The most distinctive feature of this binding site is a tryptophan on a target helix, with acidic and basic residues close by. The target is a DNA-binding ferritin-like protein of the Dps family, from Actinomycetes, and the binder is a 78-residue minibinder. Every structure and every outcome below was computed and none was measured, so all statements about binding are predictions.

Target sequence: MSALIEKVVGDIGEKKRWQQYRARVRELPPGHRTAVEALERYLLRRGAITEGGVLVDLHEELVGTFEQAASRGTPIGEVVGADPVRFAEVLLGGYAAGEWIAGERQRLVAAFAAAQAQDGAAS

Starting design: MSARELAELFVRGRNDDEDMEEFKRELREYYRARLEEMSAEEAEKEIAAELEEELSRHYPGVNLGKLKLILYDFPADD

The two are predicted to dock like this:
């Protein structure tokens, strides 16, 4: 088995998690649902995240935040504050940074696998 | 419609809601044709791979994560 992890199993799980995310959003009270849908549109069009699993992680945190708010009776304005764009960018920033770092880690691992193969072949 | 034509429509739809809805309609028909020959899981994987190849070749830097989510929204029965 290669050092790179195949994403096929993750893709199957990603689909189910995404479908569950869709259902969770539908179950929100109307104001909370509208807010999540608007944030989703922004985050997907913003385009900073390229990995499907990371996008699912992000949206699960998003909907979870609004589920918690709904259960406590917290108005959506209190959840996002005065600036919904800033709220979205703060949320996005953690996931985008993590994806970038994970990508660089994978590149380093792959480079060493290739280098070790060259070294072993020379030996 | 070919995988390349679908890929180009996706690119146009990134910033145009009407083009994105057209992409989704054409993708649904493309998907239905594959369901006559294979399982929904197989069709989704093959279509994703075809579009990823076309987009990576001709539009490097296009965000493929959003495309994966669009594919995840397609039900097998429609």
């Amino acid at each position: 088995m290669s050092a790179l992890i195949e994403k096929v199993v993750g893709d199957i799980g990603e689909k189910k998690r995404w479908q569950q995310y869709r259902a969770r959003v539908r179950e929100l009270p109307p104001g909370h649902r509208t807010a999540v849908e608007a944030l989703e549109r922004y985050l997907l069009r913003r385009g900073a995240i390229t990995e499907g699993g990371v996008l699912v992680d992000l949206h699960e945190e998003l909907v979870g935040t609004f589920e918690q708010a709904a259960s406590r009776g917290t108005p959506i304005g209190e959840v996002v504050g005065a600036d919904p764009v800033r709220f979205a960018e703060v949320l996005l920033g953690g996931y985008a940074a993590g994806e970038w770092i994970a990508g660089e880690r994978q590149r380093l691992v792959a480079a060493f696998a290739a280098a070790q193969a060259q070294d072993g072949a020379a030996s | 419609m070919s995988a390349r034509e679908l890929a180009e429509l996706f690119v146009r739809g990134r910033n145009d809601d009407e083009d994105m809805e057209e992409f989704k309609r054409e993708l649904r028909e493309y998907y239905r044709a594959r369901l006559e020959e294979m399982s929904a899981e197989e069709a989704e994987k093959e279509i994703a791979a075809e579009l990823e190849e076309e987009l990576s070749r001709h539009y490097p830097g296009v965000n493929l994560g959003k495309l994966k989510l669009i594919l995840y929204d397609f039900p097998a029965d429609d």

The tryptophan is W18. Other helical target residues at the site include V8, D11, I12, E14, K15, R22, R41, L44 and R45, while G47 to E51 and W100 lie in loops. In the binder, positions 11 to 15 belong to helix 1, 17 to 34 to helix 2, 41 to 52 to helix 3 and 65 to 73 to helix 4. Positions 60 to 64 form a loop before helix 4.

## Design 1: N63A/K66M

In the starting design, the N63 side chain hydrogen-bonded to the backbone of target G47 and I49 and rested against T50. K66 lay against target L44. Flag on N63A/K66M: possible loss of predicted affinity, so the starting design remained the best. A63 kept only a backbone-to-backbone hydrogen bond with G47 and touched G47 and A48, while M66 still met L44. Binder G61 gained a backbone hydrogen bond to W100. Alanine cannot replace the asparagine side chain's hydrogen bonds, a plausible cost.

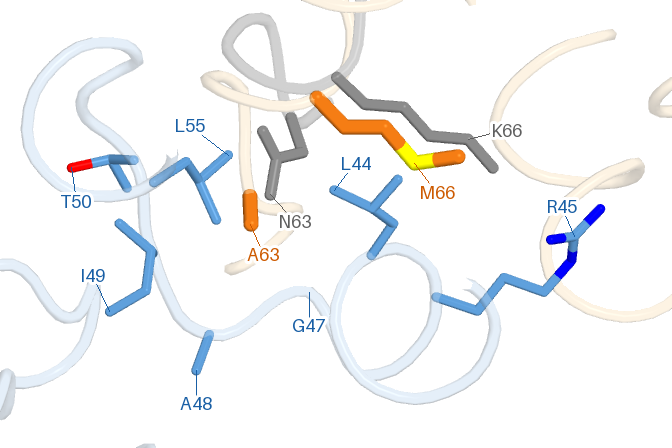
N63A and K66M near target L44, G47, I49 and T50, with the old side chains in gray, the new ones in orange and the target's residues in blue. Dashes in these pictures mark polar contacts in a single prediction; some don't hold up in repeat predictions, and the text doesn't count them.

## Design 2: K45R/L64V/K68L/L69V

K45 had no lasting target contact, and L64 only grazed T50. K68 formed a salt bridge with target E14, and L69 lay against W18 and L55. When the four mutations were modeled, the complex was predicted to be destabilized, and the starting design stayed the best. The model gave no reliable placement, so the new contacts could not be read. Lost charge at 68 and lost bulk at 69 may both have contributed.

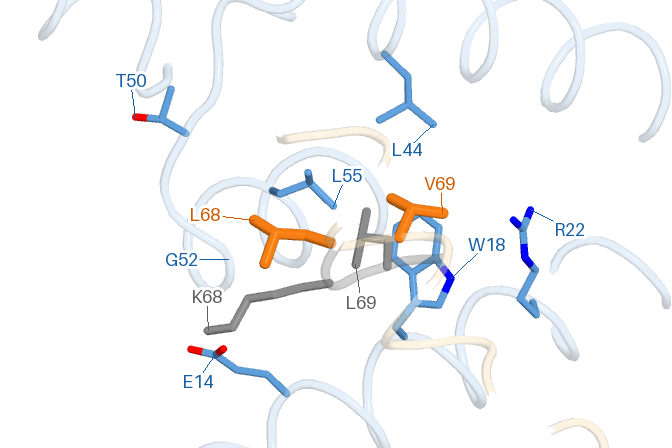
L69V and K68L near target E14, W18, L44 and L55.

## Design 3: R14L/Y72W

R14 came only marginally near target R45. Y72 hydrogen-bonded to E14 and to the backbone of D11, and lay against E14, K15 and W18. With R14L/Y72W in place, the binder was predicted to underperform the best design so far, still the starting one. W72 kept the contacts with E14, K15 and W18 but neither hydrogen bond, and L14 remained marginal. Elsewhere, K66 lost L44 and K68 lost its salt bridge with E14. The missing polar contacts may have outweighed the larger aromatic surface.

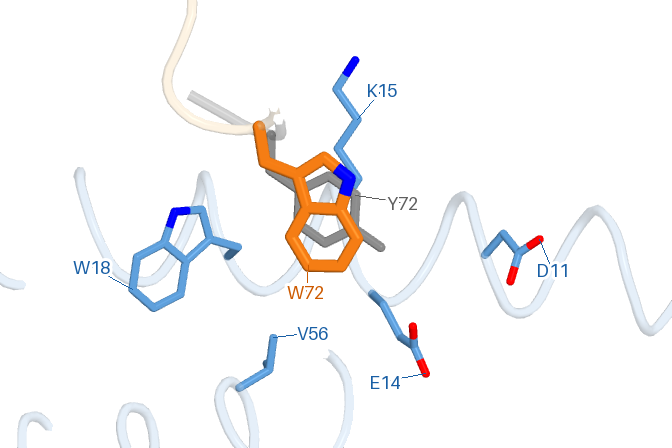
Y72W near target D11, E14, K15 and W18.

## Design 4: N15R/N63A/K68E/Y72W

N15 made slight contact with target R45. N63, K68 and Y72 had the starting contacts already described: the G47–T50 loop, E14, and the D11–W18 stretch, respectively. Flag on N15R/N63A/K68E/Y72W: possible large loss of predicted affinity, with no change of best design. No dependable interface was modeled. Reversing the charge that had paired with acidic E14 was a plausible cost in this setting, though four mutations came together.

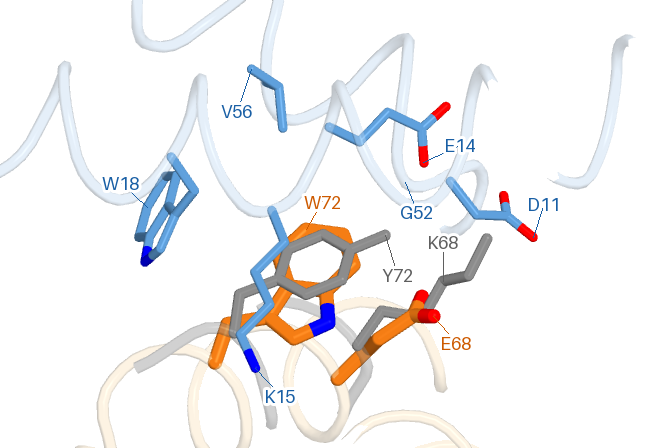
Y72W and K68E near target D11, E14, K15 and W18.

## Design 5: D17V/E41R/L69M/Y72F

D17 formed salt bridges with target R41 and R45, and E41 touched I12 only slightly. L69 lay against W18 and L55, and Y72 had its hydrogen bonds at D11 and E14. When D17V/E41R/L69M/Y72F was modeled, the complex was predicted to be strongly destabilized, leaving the starting design in front. Its contacts could not be assigned with confidence. Valine cannot form D17's salt bridges and phenylalanine lacks tyrosine's hydroxyl, so lost polar pairing may have contributed.

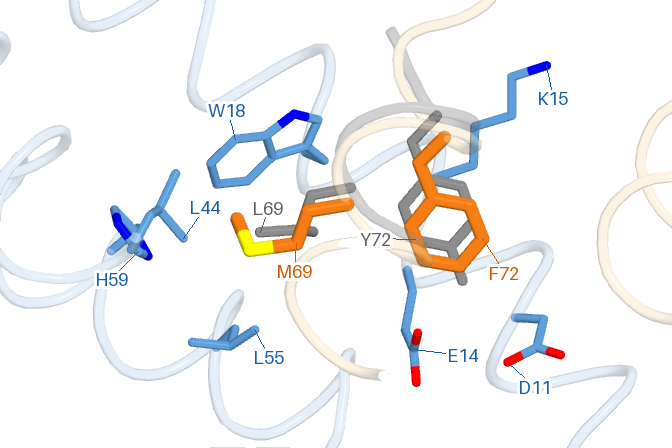
Y72F and L69M near target D11, E14, W18 and L55, with the variant laid onto the earlier design's pose.

## Design 6: R14Y/N15D/L64I/K68Y

R14 and N15 both lay at the edge of contact with target R45, as did L64 with T50. K68 held the salt bridge with E14. With R14Y/N15D/L64I/K68Y in place, the binder was predicted to underperform the best design so far by a wide margin, and the starting design was kept. The interface was again too uncertain to read. Tyrosine lacks the positive charge that K68 offered E14, which may be part of the reason.

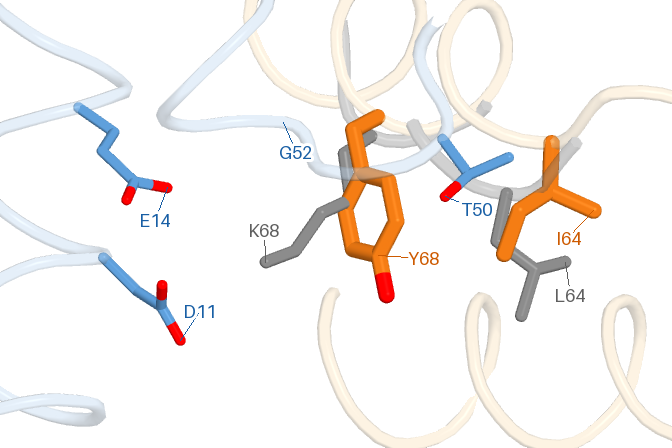
K68Y and L64I near target D11, E14, T50 and G52.

## Design 7: R34K/Y72W

R34 had no lasting target contact, while Y72 had its starting contacts with D11, E14, K15 and W18. Flag on R34K/Y72W: possible loss of predicted affinity, so the best design did not change. K34 also stayed clear of the target. W72 kept its contacts with E14, K15 and W18 without the hydrogen bonds. N63 lost its bond to the G47 backbone, and K68 its salt bridge with E14. Fewer polar contacts plausibly explain the result.

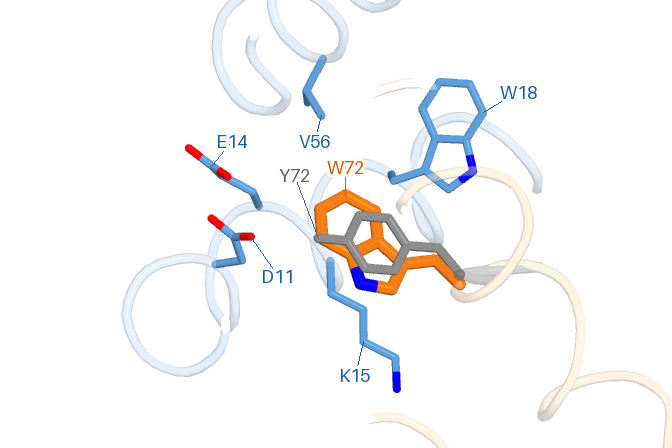
Y72W near target D11, E14, K15 and W18.

## Design 8: E41Y/K45E/K66A/Y72L

E41 grazed target I12, K45 had no lasting contact and K66 lay against L44. Y72 made its usual contacts around E14 and W18. When E41Y/K45E/K66A/Y72L was modeled, the complex was predicted to be strongly destabilized, and the starting design held its place. No trustworthy set of new contacts emerged. Leucine has neither the hydroxyl nor the aromatic ring of Y72, a likely contributor.

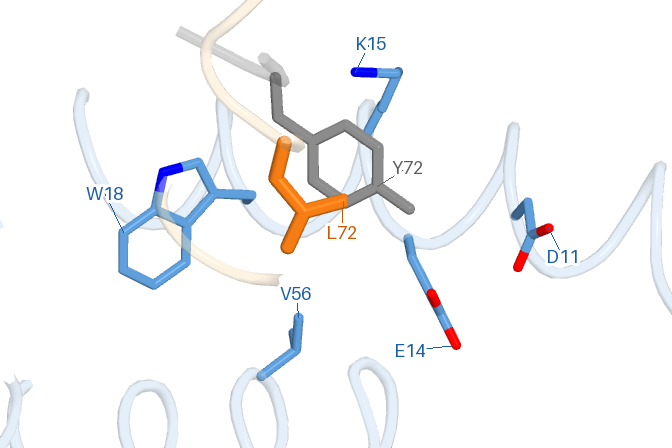
Y72L near target D11, E14, K15 and W18.

## Design 9: K66Y/K68R/Y72L/D73K

K66 met target L44, K68 paired with E14, and Y72 covered E14, K15 and W18. D73 hydrogen-bonded to W18 and formed a salt bridge with R22. With K66Y/K68R/Y72L/D73K in place, the binder was predicted to underperform the starting design, still the best, by a wide margin. The modeled interface was unreliable. Lysine at 73 would bring like charge toward R22, which may have contributed.

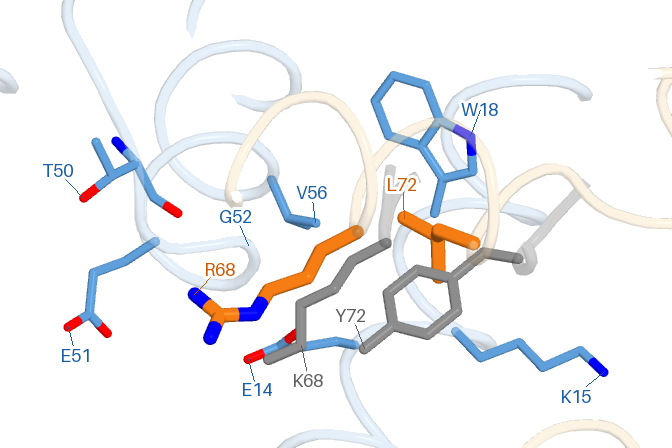
Y72L and K68R near target E14, K15, W18 and E51, with the variant laid onto the earlier design's pose.

## Design 10: Y31R/K45A/N63A/Y72W

Y31 and K45 had no lasting target contact. N63 bonded to the backbone of G47 and I49, and Y72 to E14 and the D11 backbone. Flag on Y31R/K45A/N63A/Y72W: possible large gain in predicted affinity. This became the best design so far, and all four mutations were carried forward.

A45 met V8, A63 touched G47, and W72 lay against D11, E14, K15 and W18. R31 sat near like-charged K15. E41 gained contact with I12 and a salt bridge with K15, E42 reached V8, and K68 lost its E14 pairing. Small, apolar alanine plausibly suits V8. N63A and Y72W had both appeared in weaker designs, so the gain belongs to the combination.

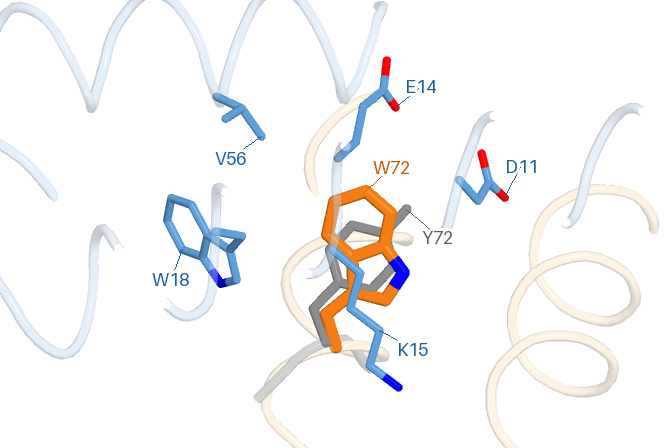
Y72W near target D11, E14, K15 and W18.

## Design 11: E46F/D73Y

E46 grazed target L4, while D73 hydrogen-bonded to W18 and paired with R22. When E46F/D73Y was modeled, the complex was predicted to be strongly destabilized, and design 10 remained the best. New contacts could not be established. Tyrosine has no negative charge for R22, a plausible cost.

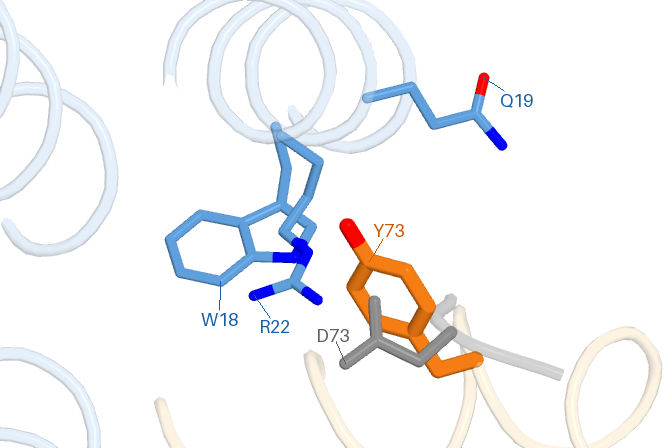
D73Y near target W18, Q19 and R22.

## Design 12: E42R/W72K

E42 lay against target V8, and W72 against D11, E14, K15 and W18. With E42R/W72K in place, the binder was predicted to fall far short of design 10, which was retained. The model did not settle on a reliable interface. Lysine lacks tryptophan's aromatic surface and shares K15's charge, which may explain part of the loss.

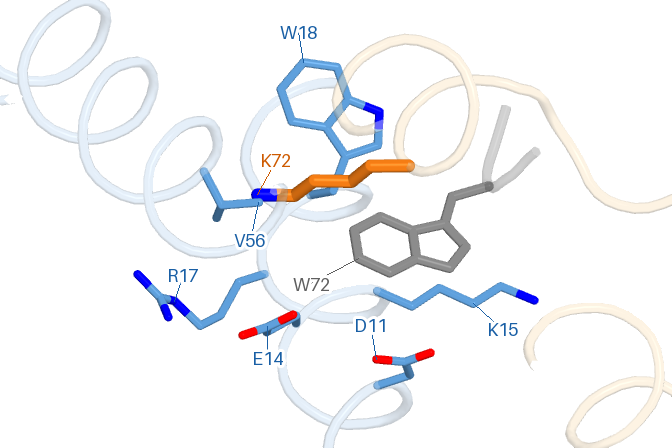
W72K near target D11, E14, K15 and W18, with the variant laid onto the earlier design's pose.

## Design 13: L64G/K66M/K68E/A76D

L64 touched T50 slightly and K66 met L44. K68 now paired with D11, and A76, in the loop after helix 4, had no lasting contact. Flag on L64G/K66M/K68E/A76D: possible gain in predicted affinity. It became the best design so far, adding these four mutations to the earlier four.

E68 formed a salt bridge with K7 and bonded to the G52 backbone, despite lying near acidic D11 and E51. D76 paired with K15, M66 kept L44, and G64 made slight contact with I49 and T50. A63 moved from G47 to T50 and W100, and G65 gained a backbone hydrogen bond with I49. The new acid–lysine pairs may have helped, but no mutation was isolated.

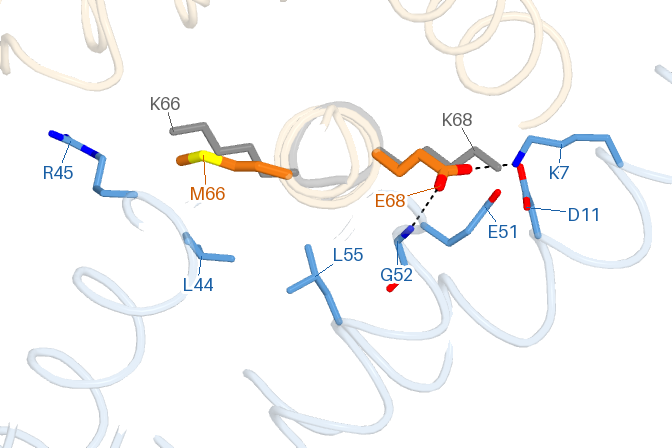
K68E and K66M near target K7, D11, L44 and G52.

## Design 14: D17E/E41K/A45E/E52A

D17 paired with R41 and R45, and E41 with K15 while also touching I12. A45 made slight contact with L4, K7, V8 and D11, as did E52 with T50. When D17E/E41K/A45E/E52A was modeled, the complex was predicted to be strongly destabilized, so design 13 stayed the best. E17 kept both salt bridges and K41 kept I12, but E45 and A52 had no lasting contact. E68 lost K7 and W72 lost D11. Lysine at 41 has the same charge as K15, a plausible penalty.

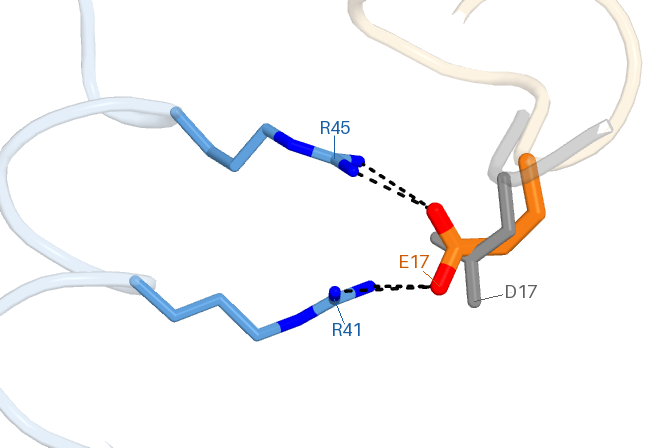
D17E near target R41 and R45.

## Design 15: E41A/E52K

E41 touched I12 and paired with K15, and E52 grazed T50. With E41A/E52K in place, the binder was predicted to outbind design 13. It became the best design so far, and both mutations were carried forward. A41 kept I12 while giving up the K15 salt bridge. K52 bonded to the T50 backbone and paired with E51, an opposite-charge contact that may have repaid that loss.

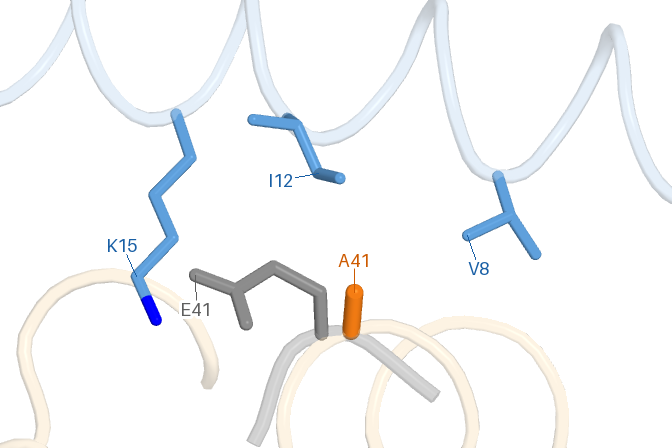
E41A near target V8, I12 and K15.

## Design 16: A41I/E44H/K52Y/P60A

A41 met I12, E44 paired with K15, K52 paired with E51 and P60 grazed W100. Flag on A41I/E44H/K52Y/P60A: possible large loss of predicted affinity, with design 15 kept. The new interface was not modeled dependably. Tyrosine cannot keep K52's salt bridge, nor does histidine carry E44's negative charge, so lost pairing is a reasonable inference.

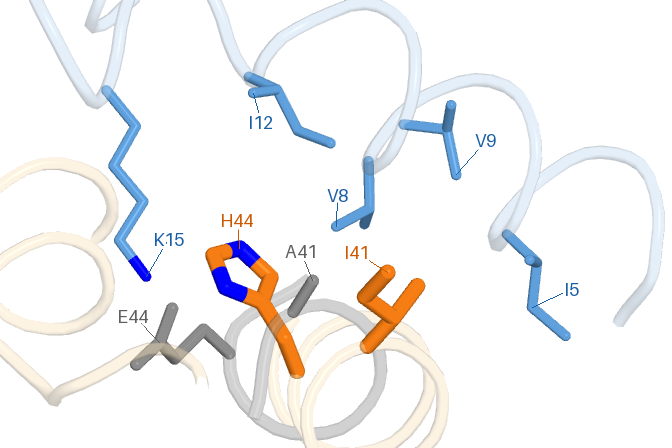
A41I and E44H near target V8, I12 and K15.

## Design 17: V11A/L67I

Neither V11 nor L67 had a lasting target contact. When V11A/L67I was modeled, predicted binding was essentially unaffected, and design 15 remained the best. The new residues also stayed off the target. M20 gained contact with R45 while R14 lost its backbone hydrogen bond there. Small apolar swaps away from the target would be expected to matter little.

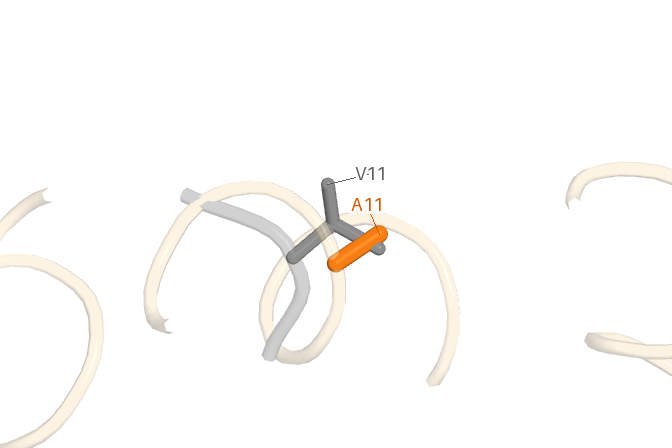
V11A, with no target residue close enough to be drawn.

## Design 18: R14Y/E42S/A63E/M66L

R14 had a backbone hydrogen bond to R45, and E42 touched V8 slightly. A63 met A48, I49, T50 and W100, and M66 met L44. With R14Y/E42S/A63E/M66L in place, the binder was predicted to underperform design 15, still the best, by a wide margin. Y14 touched R45 and G47, M20 touched R45, and S42 and L66 kept their predecessors' contacts. E63 bonded to G47 through its backbone and to T50, but lost W100. These contacts do not explain so large a drop.

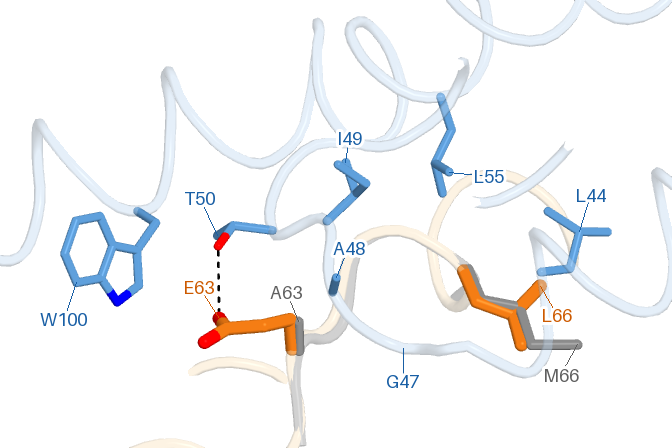
A63E and M66L near target L44, G47, T50 and W100.

## Design 19: E44I/A45V/M66F/L69V

E44 paired with K15, A45 grazed V8 and D11, M66 met L44, and L69 lay against W18 and L55. Flag on E44I/A45V/M66F/L69V: possible large loss of predicted affinity, so design 15 was not replaced. I44 had no lasting contact. V45 met V8 and D11, F66 met L44 and R45, and V69 exchanged L55 for L44. A41 lost I12 and A63 lost W100, although W72 gained V56 and a backbone hydrogen bond to K15. Isoleucine cannot supply the charge that E44 offered K15, a likely contributor.

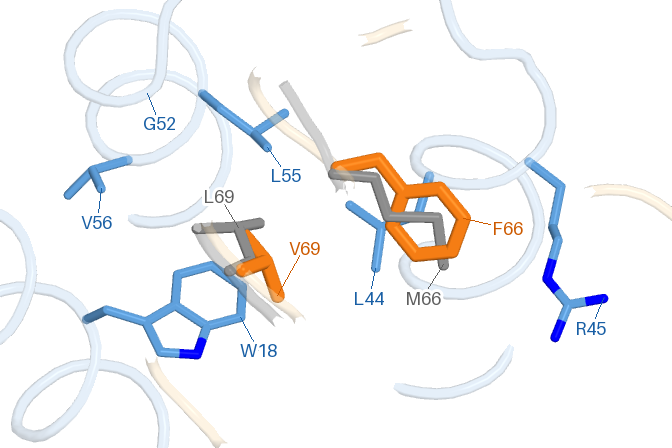
L69V and M66F near target W18, L44, R45 and L55.

## The best design overall

Design 15 finished as the best, predicted to bind far more strongly than the starting design. It carried Y31R, E41A, K45A, E52K, N63A, L64G, K66M, K68E, Y72W and A76D.

Final design: MSARELAELFVRGRNDDEDMEEFKRELREYRRARLEEMSAAEAEAEIAAELKEELSRHYPGVAGGMLELILWDFPDDD

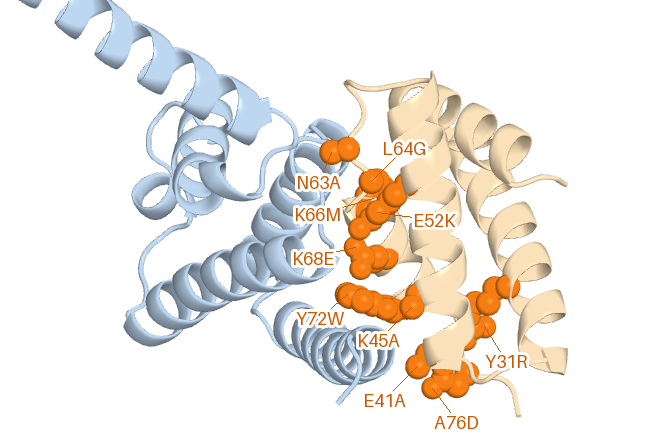
The whole final complex, with the target in pale blue, the binder in pale orange and the side chains that differ from the start as orange spheres.

## What this target wants from a binder

The predictions favor a helix 4 built around W18. Leucine at 69 covered W18 and L55; valine and methionine appeared there only in weaker designs, always alongside other mutations. Position 72 favored a large aromatic residue, with tryptophan succeeding only in the right company. Aspartate at 73 served both W18 and R22, and the lysine and tyrosine designs lost heavily.

Around this core, the predictions favor acids facing the target's basic residues: D17 toward R41 and R45, and E44 and D76 toward K15. Lysine at 52 suited E51. Small alanines fitted at 41 near I12, at 45 near V8, and at 63 beside the G47–T50 loop. At 66, several side chains reached L44, so that contact alone did not separate good designs from poor ones. Glutamate at 68 had mixed results and depended on its surroundings.

The clearest things to avoid are removing the acids at 17, 44 or 73, and placing positive charge at 41 or 72, near K15. R31 is a caution against making that a blanket rule, since it sat near K15 in the best design. Most mutations were tested in groups, so these remain preferences rather than proven single-residue effects.